# Redesigning a three-helix minibinder against ribosomal protein uL23

## Starting design

The target is the bacterial large ribosomal subunit protein uL23, and the binder is a 65-residue minibinder built from three helices. The structures and outcomes described here are likely, but they are unverified predictions from a structural model.

Target sequence: MQLHDVLIRPVITEKSTKLMEENKYTFRVPLTANKVQIRQAVEKIFNVKVEKVATIRVLGKTKRMGRTQGKRSDYKKAIVTLKAGESITLFEGV

Starting binder sequence: SAEEAAADAQLSKLSVESLKTVARLVTYAIEDAVEEGGDEENANRIRKLIRILRMIKKKIREANQ

The predicted pose of the binder on its target:
Amino acid sequence: MQLHDVLIRPVITEKSTKLMEENKYTFRVPLTANKVQIRQAVEKIFNVKVEKVATIRVLGKTKRMGRTQGKRSDYKKAIVTLKAGESITLFEGV
Amino acid sequence: SAEEAAADAQLSKLSVESLKTVARLVTYAIEDAVEEGGDEENANRIRKLIRILRMIKKKIREANQ
């Protein structure tokens, strides 16, 4: 998996915005991404140092579509804590 | 502003490949904010993100020259 493919999208919610005050940033990542890959991607892409990564698997919702059900794929959230003195300033104050 | 200056400094350290990835991530954030709908706080968020995206695209163009 290429590092540029590890971070799918940021997760910007009221909860994740509060986590930014604690220097924690939340992203959607592929299910196959492990903590090492996620750390390396964030460090490379944003030029920052990461202290730790926590991951959470989010189950896909069942969606009714007429007579059959389609299930959206599961995905993974990563909560990335940056080392003291580091920040991703372009997301601050969002 | 001070926030925009800090963002500009951070973006200036990034490679073109990283800038392209960050542009994609910021684009998703804009789409989410637009979909969430419109109080003034959200409109300010969208405006800020659009400015950041423009900064990123400018840096990508400059790196390709």

In the modelled complex, the binder covers a largely hydrophobic surface of the target made from the strand residues I8, R9 and P10, the short helical stretch K44 to F46, and the C-terminal loop from E86 to V94. Binder helix 2 lies at the center. Its L25 packs on target L7, R9, P10 and F46, its R24 hydrogen-bonds through its side chain to the backbone of H4, L7 and I8, and its D32 forms a salt bridge with R9. Binder helix 1 meets the loop through A6, A7 and Q10, and helix 3 reaches the loop's end through R45, K48, L49 and I52.

Each step below changes the parent, meaning the best design so far. A variant replaces the parent only if it is predicted to bind better.

## 1. E17D, T21V, L25V and L49V

It is through E17D, T21V, L25V and L49V that the binder is modified, and its predicted affinity for the target falls sharply. The parent stays. In the parent, T21 on helix 2 hydrogen-bonds to target H4 and packs on I45, L25 fills the central hydrophobic patch, and L49 on helix 3 packs on V94. The variant has no reliably modelled pose, so its contacts cannot be read. Valine cannot make T21's side-chain hydrogen bond and is smaller than leucine, which may contribute, but the four changes are not separated.

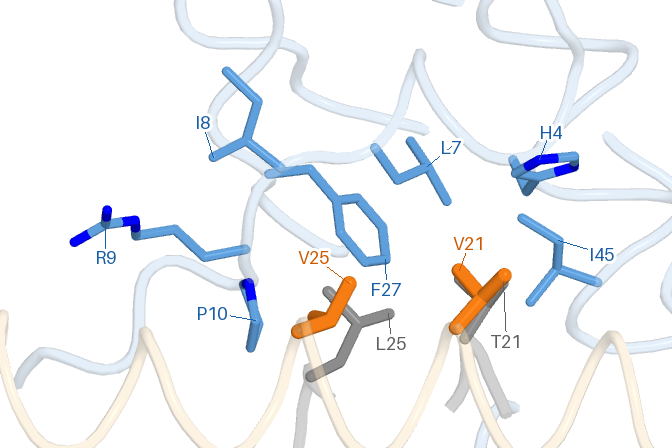
Close-up of L25V and T21V, with the old side chains in gray, the new ones in orange, and target residues including H4, L7, P10 and I45 in blue. These views use one predicted model apiece and draw its polar contacts as dashes; the text counts only contacts that most of the models share.

## 2. Q10V and S18P

The predicted interaction made by the Q10V and S18P variant loses a great deal of strength against the parent, which is kept. Q10, on helix 1, uses its side chain to hydrogen-bond to the backbone of target S87 and T89 and to the T89 side chain. S18, on helix 2, does the same with the backbone of K44 and packs on I45. Neither valine nor proline has a polar side chain to replace these bonds, a likely reason for the loss. The model gives no dependable pose, and the two effects cannot be told apart.

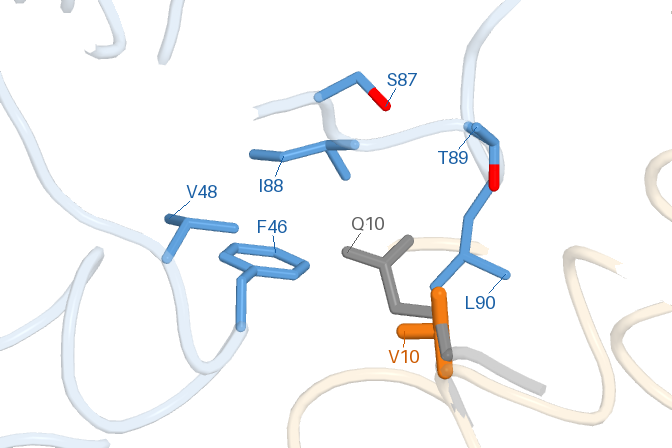
Close-up of Q10V with target residues F46, S87, I88, T89 and L90.

## 3. L11T and L25I

L11T and L25I were evaluated together for their effect on binding to the target, and the predicted call is unfavorable. The parent is unchanged. I25 still packs on target L7, P10 and F46 and adds F27 and F91, but it loses R9. T11, like L11 before it, only grazes L90. The losses lie elsewhere: A6 gives up its backbone hydrogen bond to T89, A7 leaves L90, and L14 leaves F46. The pair may therefore shift how helix 1 sits, though neither change can be singled out.

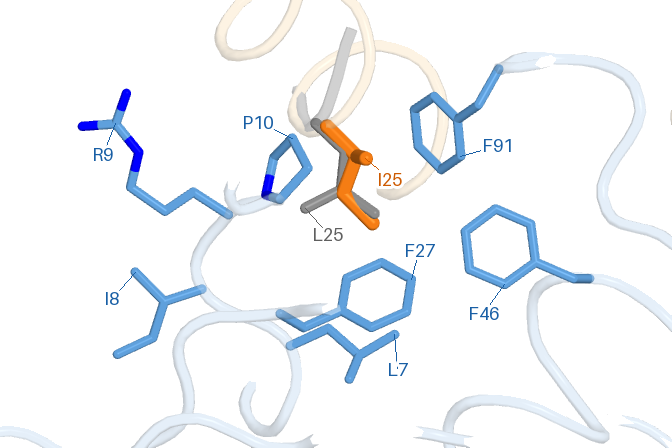
Close-up of L25I, made alongside L11T, with target residues L7, R9, P10, F46 and F91.

## 4. L25I and L49I

Owing to L25I and L49I, the complex is predicted to weaken, and the parent remains in place. The contacts do not explain this. I25 keeps all of leucine's partners, L7, R9, P10 and F46, and adds I8, while I49 on helix 3 still packs on V94. Nearby, L11 gains L90, T21 gains H4, and A29 gains P10. Isoleucine has the same number of carbons as leucine but a different shape, so the fit may suffer in a way that a list of contacts misses.

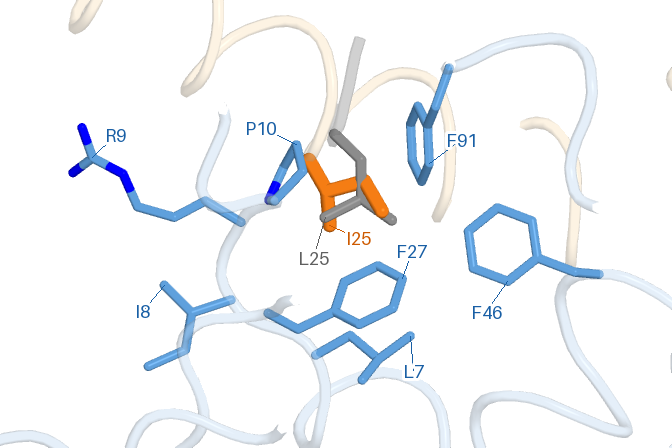
Close-up of L25I, made alongside L49I, with target residues L7, I8, R9, P10 and F46.

## 5. A6H and A29L

Relative to the parent, A6H and A29L are predicted to strengthen the association with the target. This variant becomes the new parent. A29, on helix 2, made only light contact with target P10 and I12. L29 packs on both, and on L90 and F91 as well. The larger hydrophobic side chain probably suits this greasy pocket. On helix 1, H6 loses alanine's backbone hydrogen bond to T89 and only skims S87 and T89, so it is the less obvious source of the gain. The two changes were not tested apart.

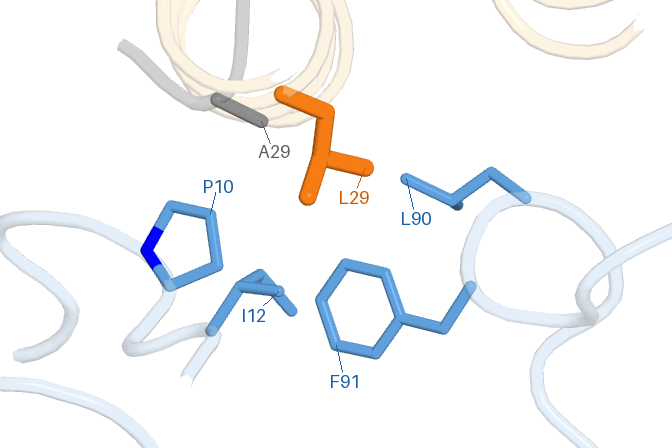
Close-up of A29L with target residues P10, I12, L90 and F91.

## 6. E3L, L25Y, Y28D and L29D

Provided E3L, L25Y, Y28D and L29D are present, the binder's hold on the target is predicted to loosen greatly. The parent is retained. L25, Y28 and L29 all lie on helix 2, where they pack against target residues R9, P10, I12, F46, L90 and F91; E3 has no steady contact. No trustworthy pose emerges for the variant. Placing charged aspartate at position 29, among hydrophobic target side chains, is a plausible cause, but the result belongs to all four changes.

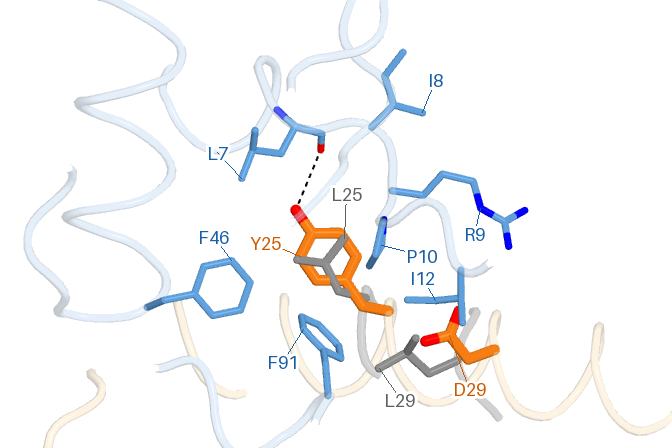
Close-up of L25Y and L29D with target residues R9, P10, I12, F46 and F91.

## 7. A7D and Y28N

It is through A7D and Y28N that the binder is modified, and its affinity for the target is predicted to fall. The parent carries on. On helix 1, A7 only brushes T89, whereas D7 hydrogen-bonds to T89 and packs on L90. On helix 2, Y28 packs on R9 and P10, and the smaller N28 keeps only R9. V26 and L29 also lose L90, while L11 gains it and K48 gains a side-chain hydrogen bond to the backbone of E92. The reduced hydrophobic packing may outweigh the new polar contacts.

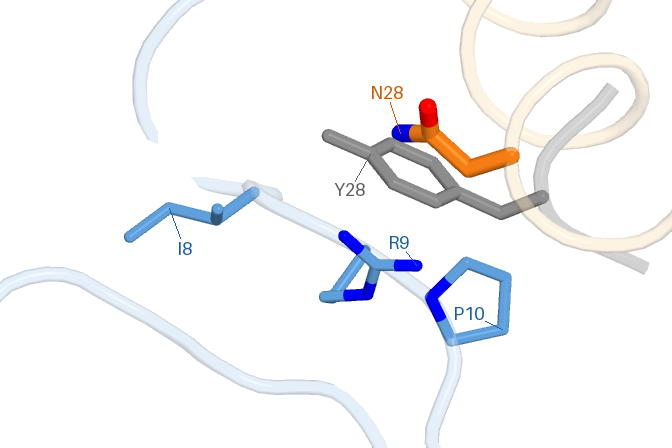
Close-up of Y28N with target residues I8, R9 and P10.

## 8. R24E, L25F, Y28F and D32E

The interaction made by the R24E, L25F, Y28F and D32E variant is predicted to lose strength against the parent, which stays. R24 had hydrogen-bonded through its side chain to the backbone of H4, L7 and I8, but E24 has no steady contact. E32 likewise loses D32's salt bridge with target R9. F25 keeps R9, P10 and F46 and adds L7, while F28 keeps R9 but not P10. The loss of these polar anchors is the likeliest explanation, although the changes came as a set.

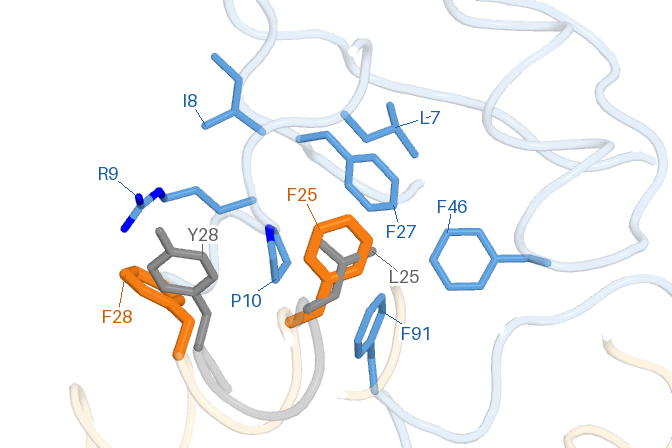
Close-up of L25F and Y28F with target residues L7, R9, P10 and F46.

## 9. H6T, L25F, Y28N and D39G

H6T, L25F, Y28N and D39G were evaluated for their effect on binding to the target, and the predicted call is favorable. The variant becomes the parent. T6 packs on T89, which H6 only skimmed. F25 holds R9, P10 and F46 and reaches L7 too, perhaps because its aromatic ring is larger than leucine's side chain. N28 keeps R9 but gives up P10, and position 39, in a loop, touches nothing before or after. Q10 gains a hydrogen bond to S87, while V26 and L29 lose L90. No single change can claim the gain.

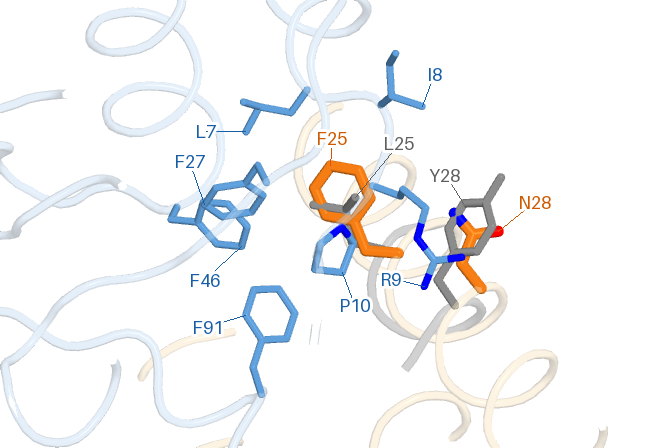
Close-up of L25F and Y28N with target residues L7, R9, P10 and F46.

## 10. F25V and D32H

Owing to F25V and D32H, the complex is predicted to stay about as strong as before, and the parent is not replaced. V25 keeps L7, R9 and P10 but no longer reaches F46. H32 packs on R9 in place of D32's salt bridge. Around them, A7 gains L90 and Q10 gains I88 and a side-chain hydrogen bond to the backbone of L90, while Q10 loses its bond to S87 and L29 loses F91. These gains and losses may roughly cancel.

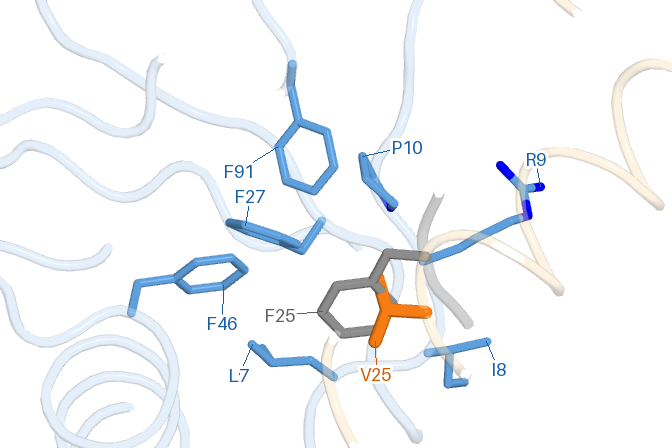
Close-up of F25V with target residues L7, R9, P10 and F46.

## 11. Q10S, F25L, D32G and K48R

Relative to the parent, Q10S, F25L, D32G and K48R are predicted to weaken the association with the target by a wide margin. The parent holds its place. S10 keeps a hydrogen bond to T89 but loses glutamine's links to S87 and to the loop backbone. L25 drops F46, and G32, having no side chain, cannot form the salt bridge with R9. R48 does gain a side-chain hydrogen bond to the backbone of E92. Lost polar contacts probably matter here, but their separate shares are unknown.

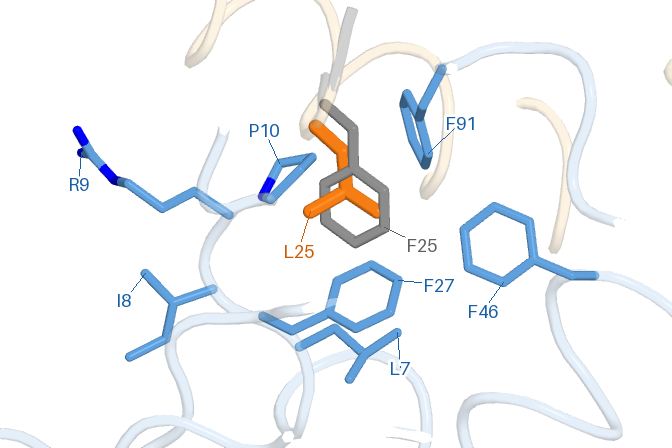
Close-up of F25L, made alongside Q10S, D32G and K48R, with target residues L7, R9, P10 and F46.

## 12. F25L and I52V

Provided F25L and I52V are present, the binder's hold on the target is predicted to loosen, so the parent is kept. L25 retains all of phenylalanine's partners: L7, R9, P10 and F46. On helix 3, I52 packs on L90, but the smaller V52 only grazes it. R24 and N28 gain side-chain hydrogen bonds to the backbone of L7 and I8, respectively. Less hydrophobic bulk at both positions may explain the loss, which cannot be assigned to either one.

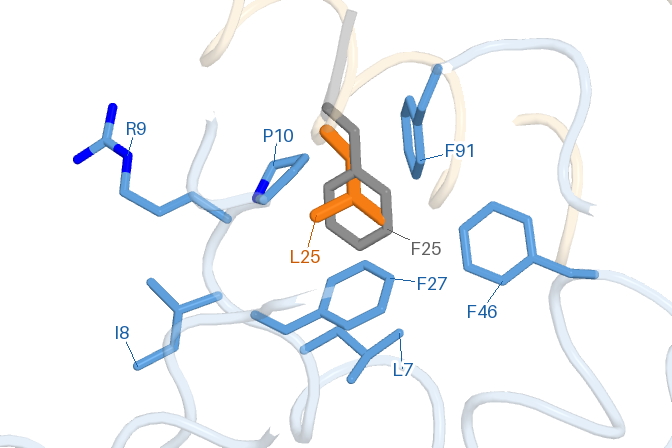
Close-up of F25L, made alongside I52V, with target residues L7, R9, P10 and F46.

## 13. S18K and L29Y

It is through S18K and L29Y that the binder is modified, and its predicted affinity for the target falls steeply. The parent stands. S18 hydrogen-bonds through its side chain to the backbone of K44 and I45 and packs on I45; L29 packs on P10, I12 and F91. The variant's pose is too uncertain to show what replaces these contacts. A long, charged lysine next to target K44, or a bulkier, polar-tipped tyrosine in the hydrophobic pocket, could each be to blame.

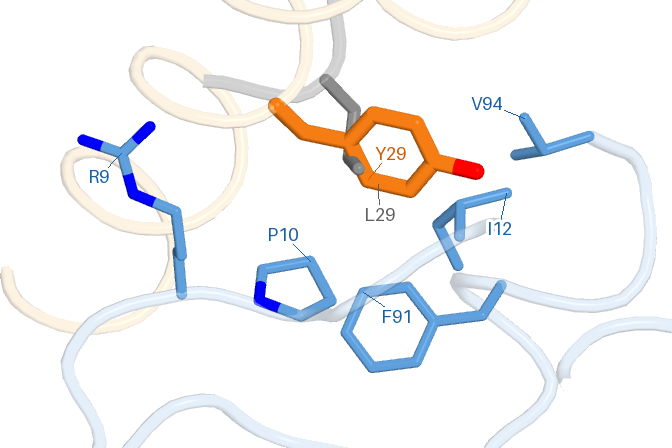
Close-up of L29Y with target residues R9, P10, I12, F91 and V94.

## 14. E3R, A7Q, T21H and K48Y

The interaction made by the E3R, A7Q, T21H and K48Y variant is predicted to keep the strength of the parent, which is not replaced. R3 lightly touches E92 and G93, Q7 packs on T89, and H21 packs on H4 as well as I45. On helix 3, Y48 packs on G93 and V94 and hydrogen-bonds through its side chain to the backbone of T89 and L90, where K48 only brushed V94. T6 loses T89. Why so many new contacts bring no predicted gain is not clear from the contacts themselves.

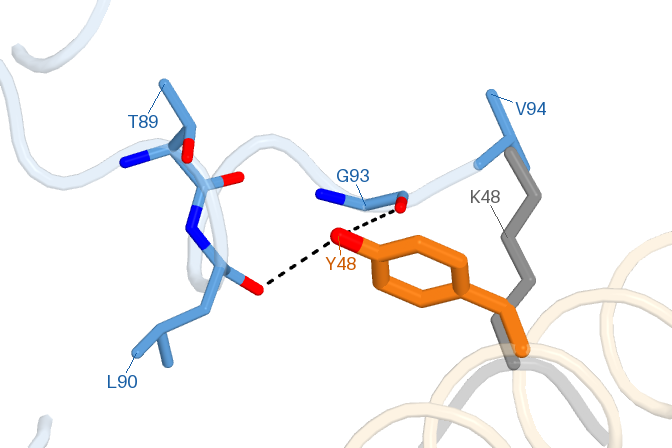
Close-up of K48Y with target residues T89, L90, G93 and V94.

## 15. T21H and L29M

T21H and L29M were evaluated for their effect on binding to the target, and the predicted call is strongly unfavorable. The parent is unchanged. T21 packs on I45, and L29 packs on P10, I12 and F91, but the variant yields no clear pose to compare. T21H was also part of the preceding variant, which held its strength, so suspicion leans toward L29M. Methionine is hydrophobic too, so its longer, more flexible shape may fit less well, but a joint effect remains possible.

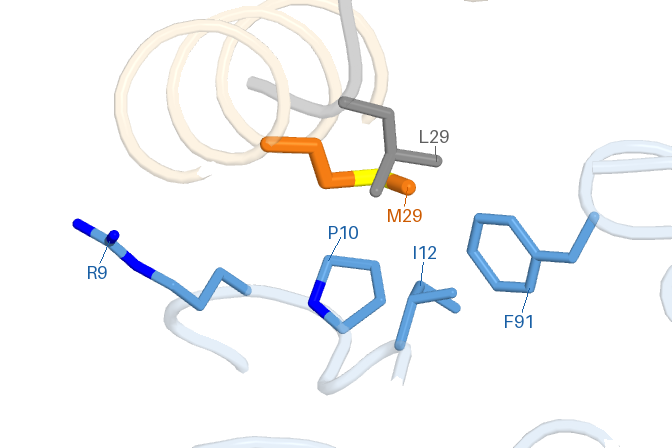
Close-up of L29M with target residues R9, P10, I12 and F91.

## 16. A7D and R45F

Owing to A7D and R45F, the complex is predicted to strengthen, and the variant becomes the parent. R45, on helix 3, had no steady contact in the previous parent; F45 packs on I12, F91, E92 and G93. An aromatic side chain plausibly suits this hydrophobic end of the loop. D7 hydrogen-bonds to T89 and packs on L90, as it did in step 7. K13 also gains hydrogen bonds with N47, one from its own backbone and one from its side chain to the N47 backbone. The credit is shared.

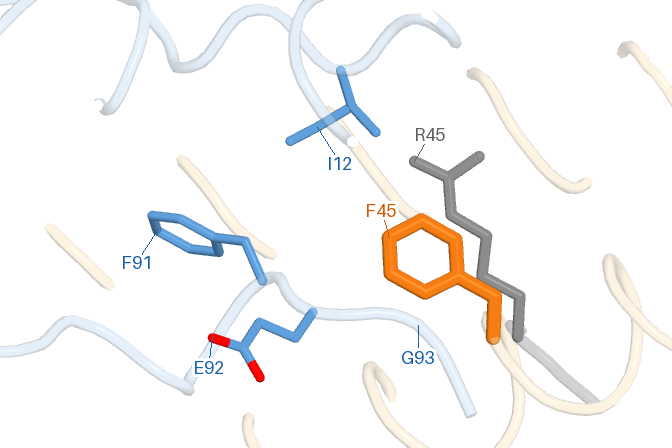
Close-up of R45F with target residues I12, F91, E92 and G93.

## 17. L11D, L14K, F25Y and L29D

Relative to the parent, L11D, L14K, F25Y and L29D are predicted to weaken the association with the target severely. The parent remains. L11 packs on L90, L14 on F46, and L29 on P10, I12 and F91, while F25 spans L7, I8, R9, P10, F46 and F91. No dependable pose is found for the variant. Three hydrophobic side chains become charged, which probably costs much of the packing, though the part played by each change is unresolved.

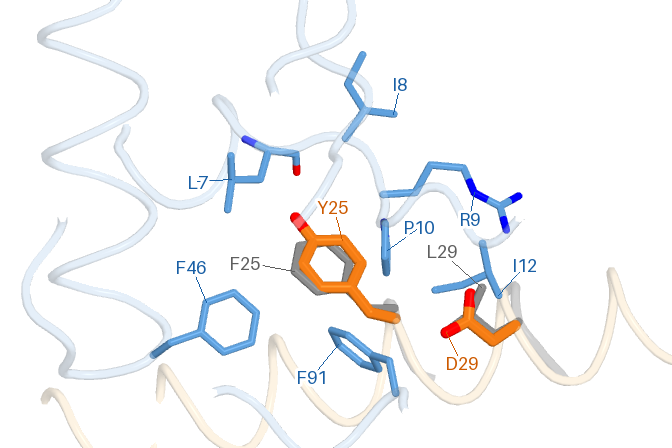
Close-up of F25Y and L29D, with the variant laid onto the earlier design's pose, and target residues including L7, P10, I12, F46 and F91.

## 18. T6A and D8E

Provided T6A and D8E are present, the binder's hold on the target is predicted to loosen, and the parent is kept. T6 packs on T89, whereas A6 has no steady contact. Position 8, also on helix 1, touches nothing with either residue. Q10 loses its hydrogen bond to S87 and its packing on I88 and T89. The smaller alanine may leave this end of helix 1 less well held, which makes T6A the likelier cause.

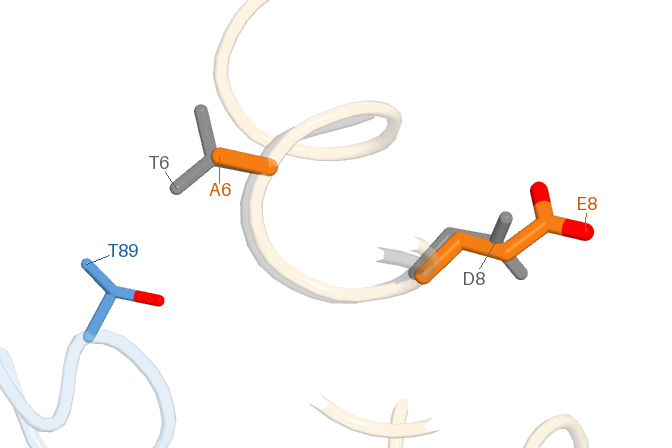
Close-up of T6A and D8E with target residue T89.

## Final design

The best design is the variant from step 16. It differs from the start by A6T, A7D, L25F, Y28N, A29L, D39G and R45F, and it is predicted to bind far better than the starting design.

Final binder sequence: SAEEATDDAQLSKLSVESLKTVARFVTNLIEDAVEEGGGEENANFIRKLIRILRMIKKKIREANQ

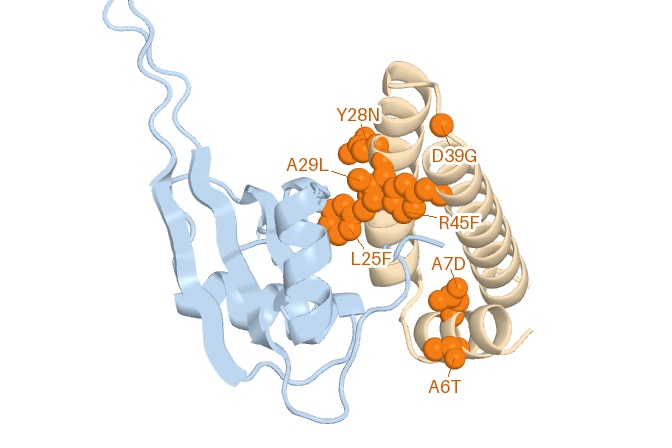
The whole final complex, with the target in pale blue, the binder in pale orange, and the side chains that differ from the start shown as orange spheres.

## What this target wants from a binder

The predictions favor a hydrophobic core on helix 2. Position 25, facing L7, R9, P10 and F46, does best with phenylalanine. Leucine and isoleucine appear only in weaker variants once tested as replacements, tyrosine only in much weaker ones, and valine held level once, alongside D32H. Position 29, facing P10, I12 and F91, favors leucine; aspartate, tyrosine and methionine all came with large predicted losses, always in company. Around this core, L11, L14 and I52 are best left hydrophobic, and F45 appears to extend the packing to F91.

Polar side chains are favored at the rim. Q10 and S18 hydrogen-bond to the target's backbone, and every replacement tried at either position was in a much weaker variant. R24 and D32 look worth keeping for their backbone bonds and for the salt bridge with R9, although D32H was tolerated once. T6 and D7 both engage T89, but D7 appeared in one weaker and one stronger variant, so its value depends on its surroundings.

The main things to avoid are charge within the hydrophobic patch and the loss of side chains that bond to the target's backbone. Because most changes were made together, these remain computed tendencies rather than isolated effects.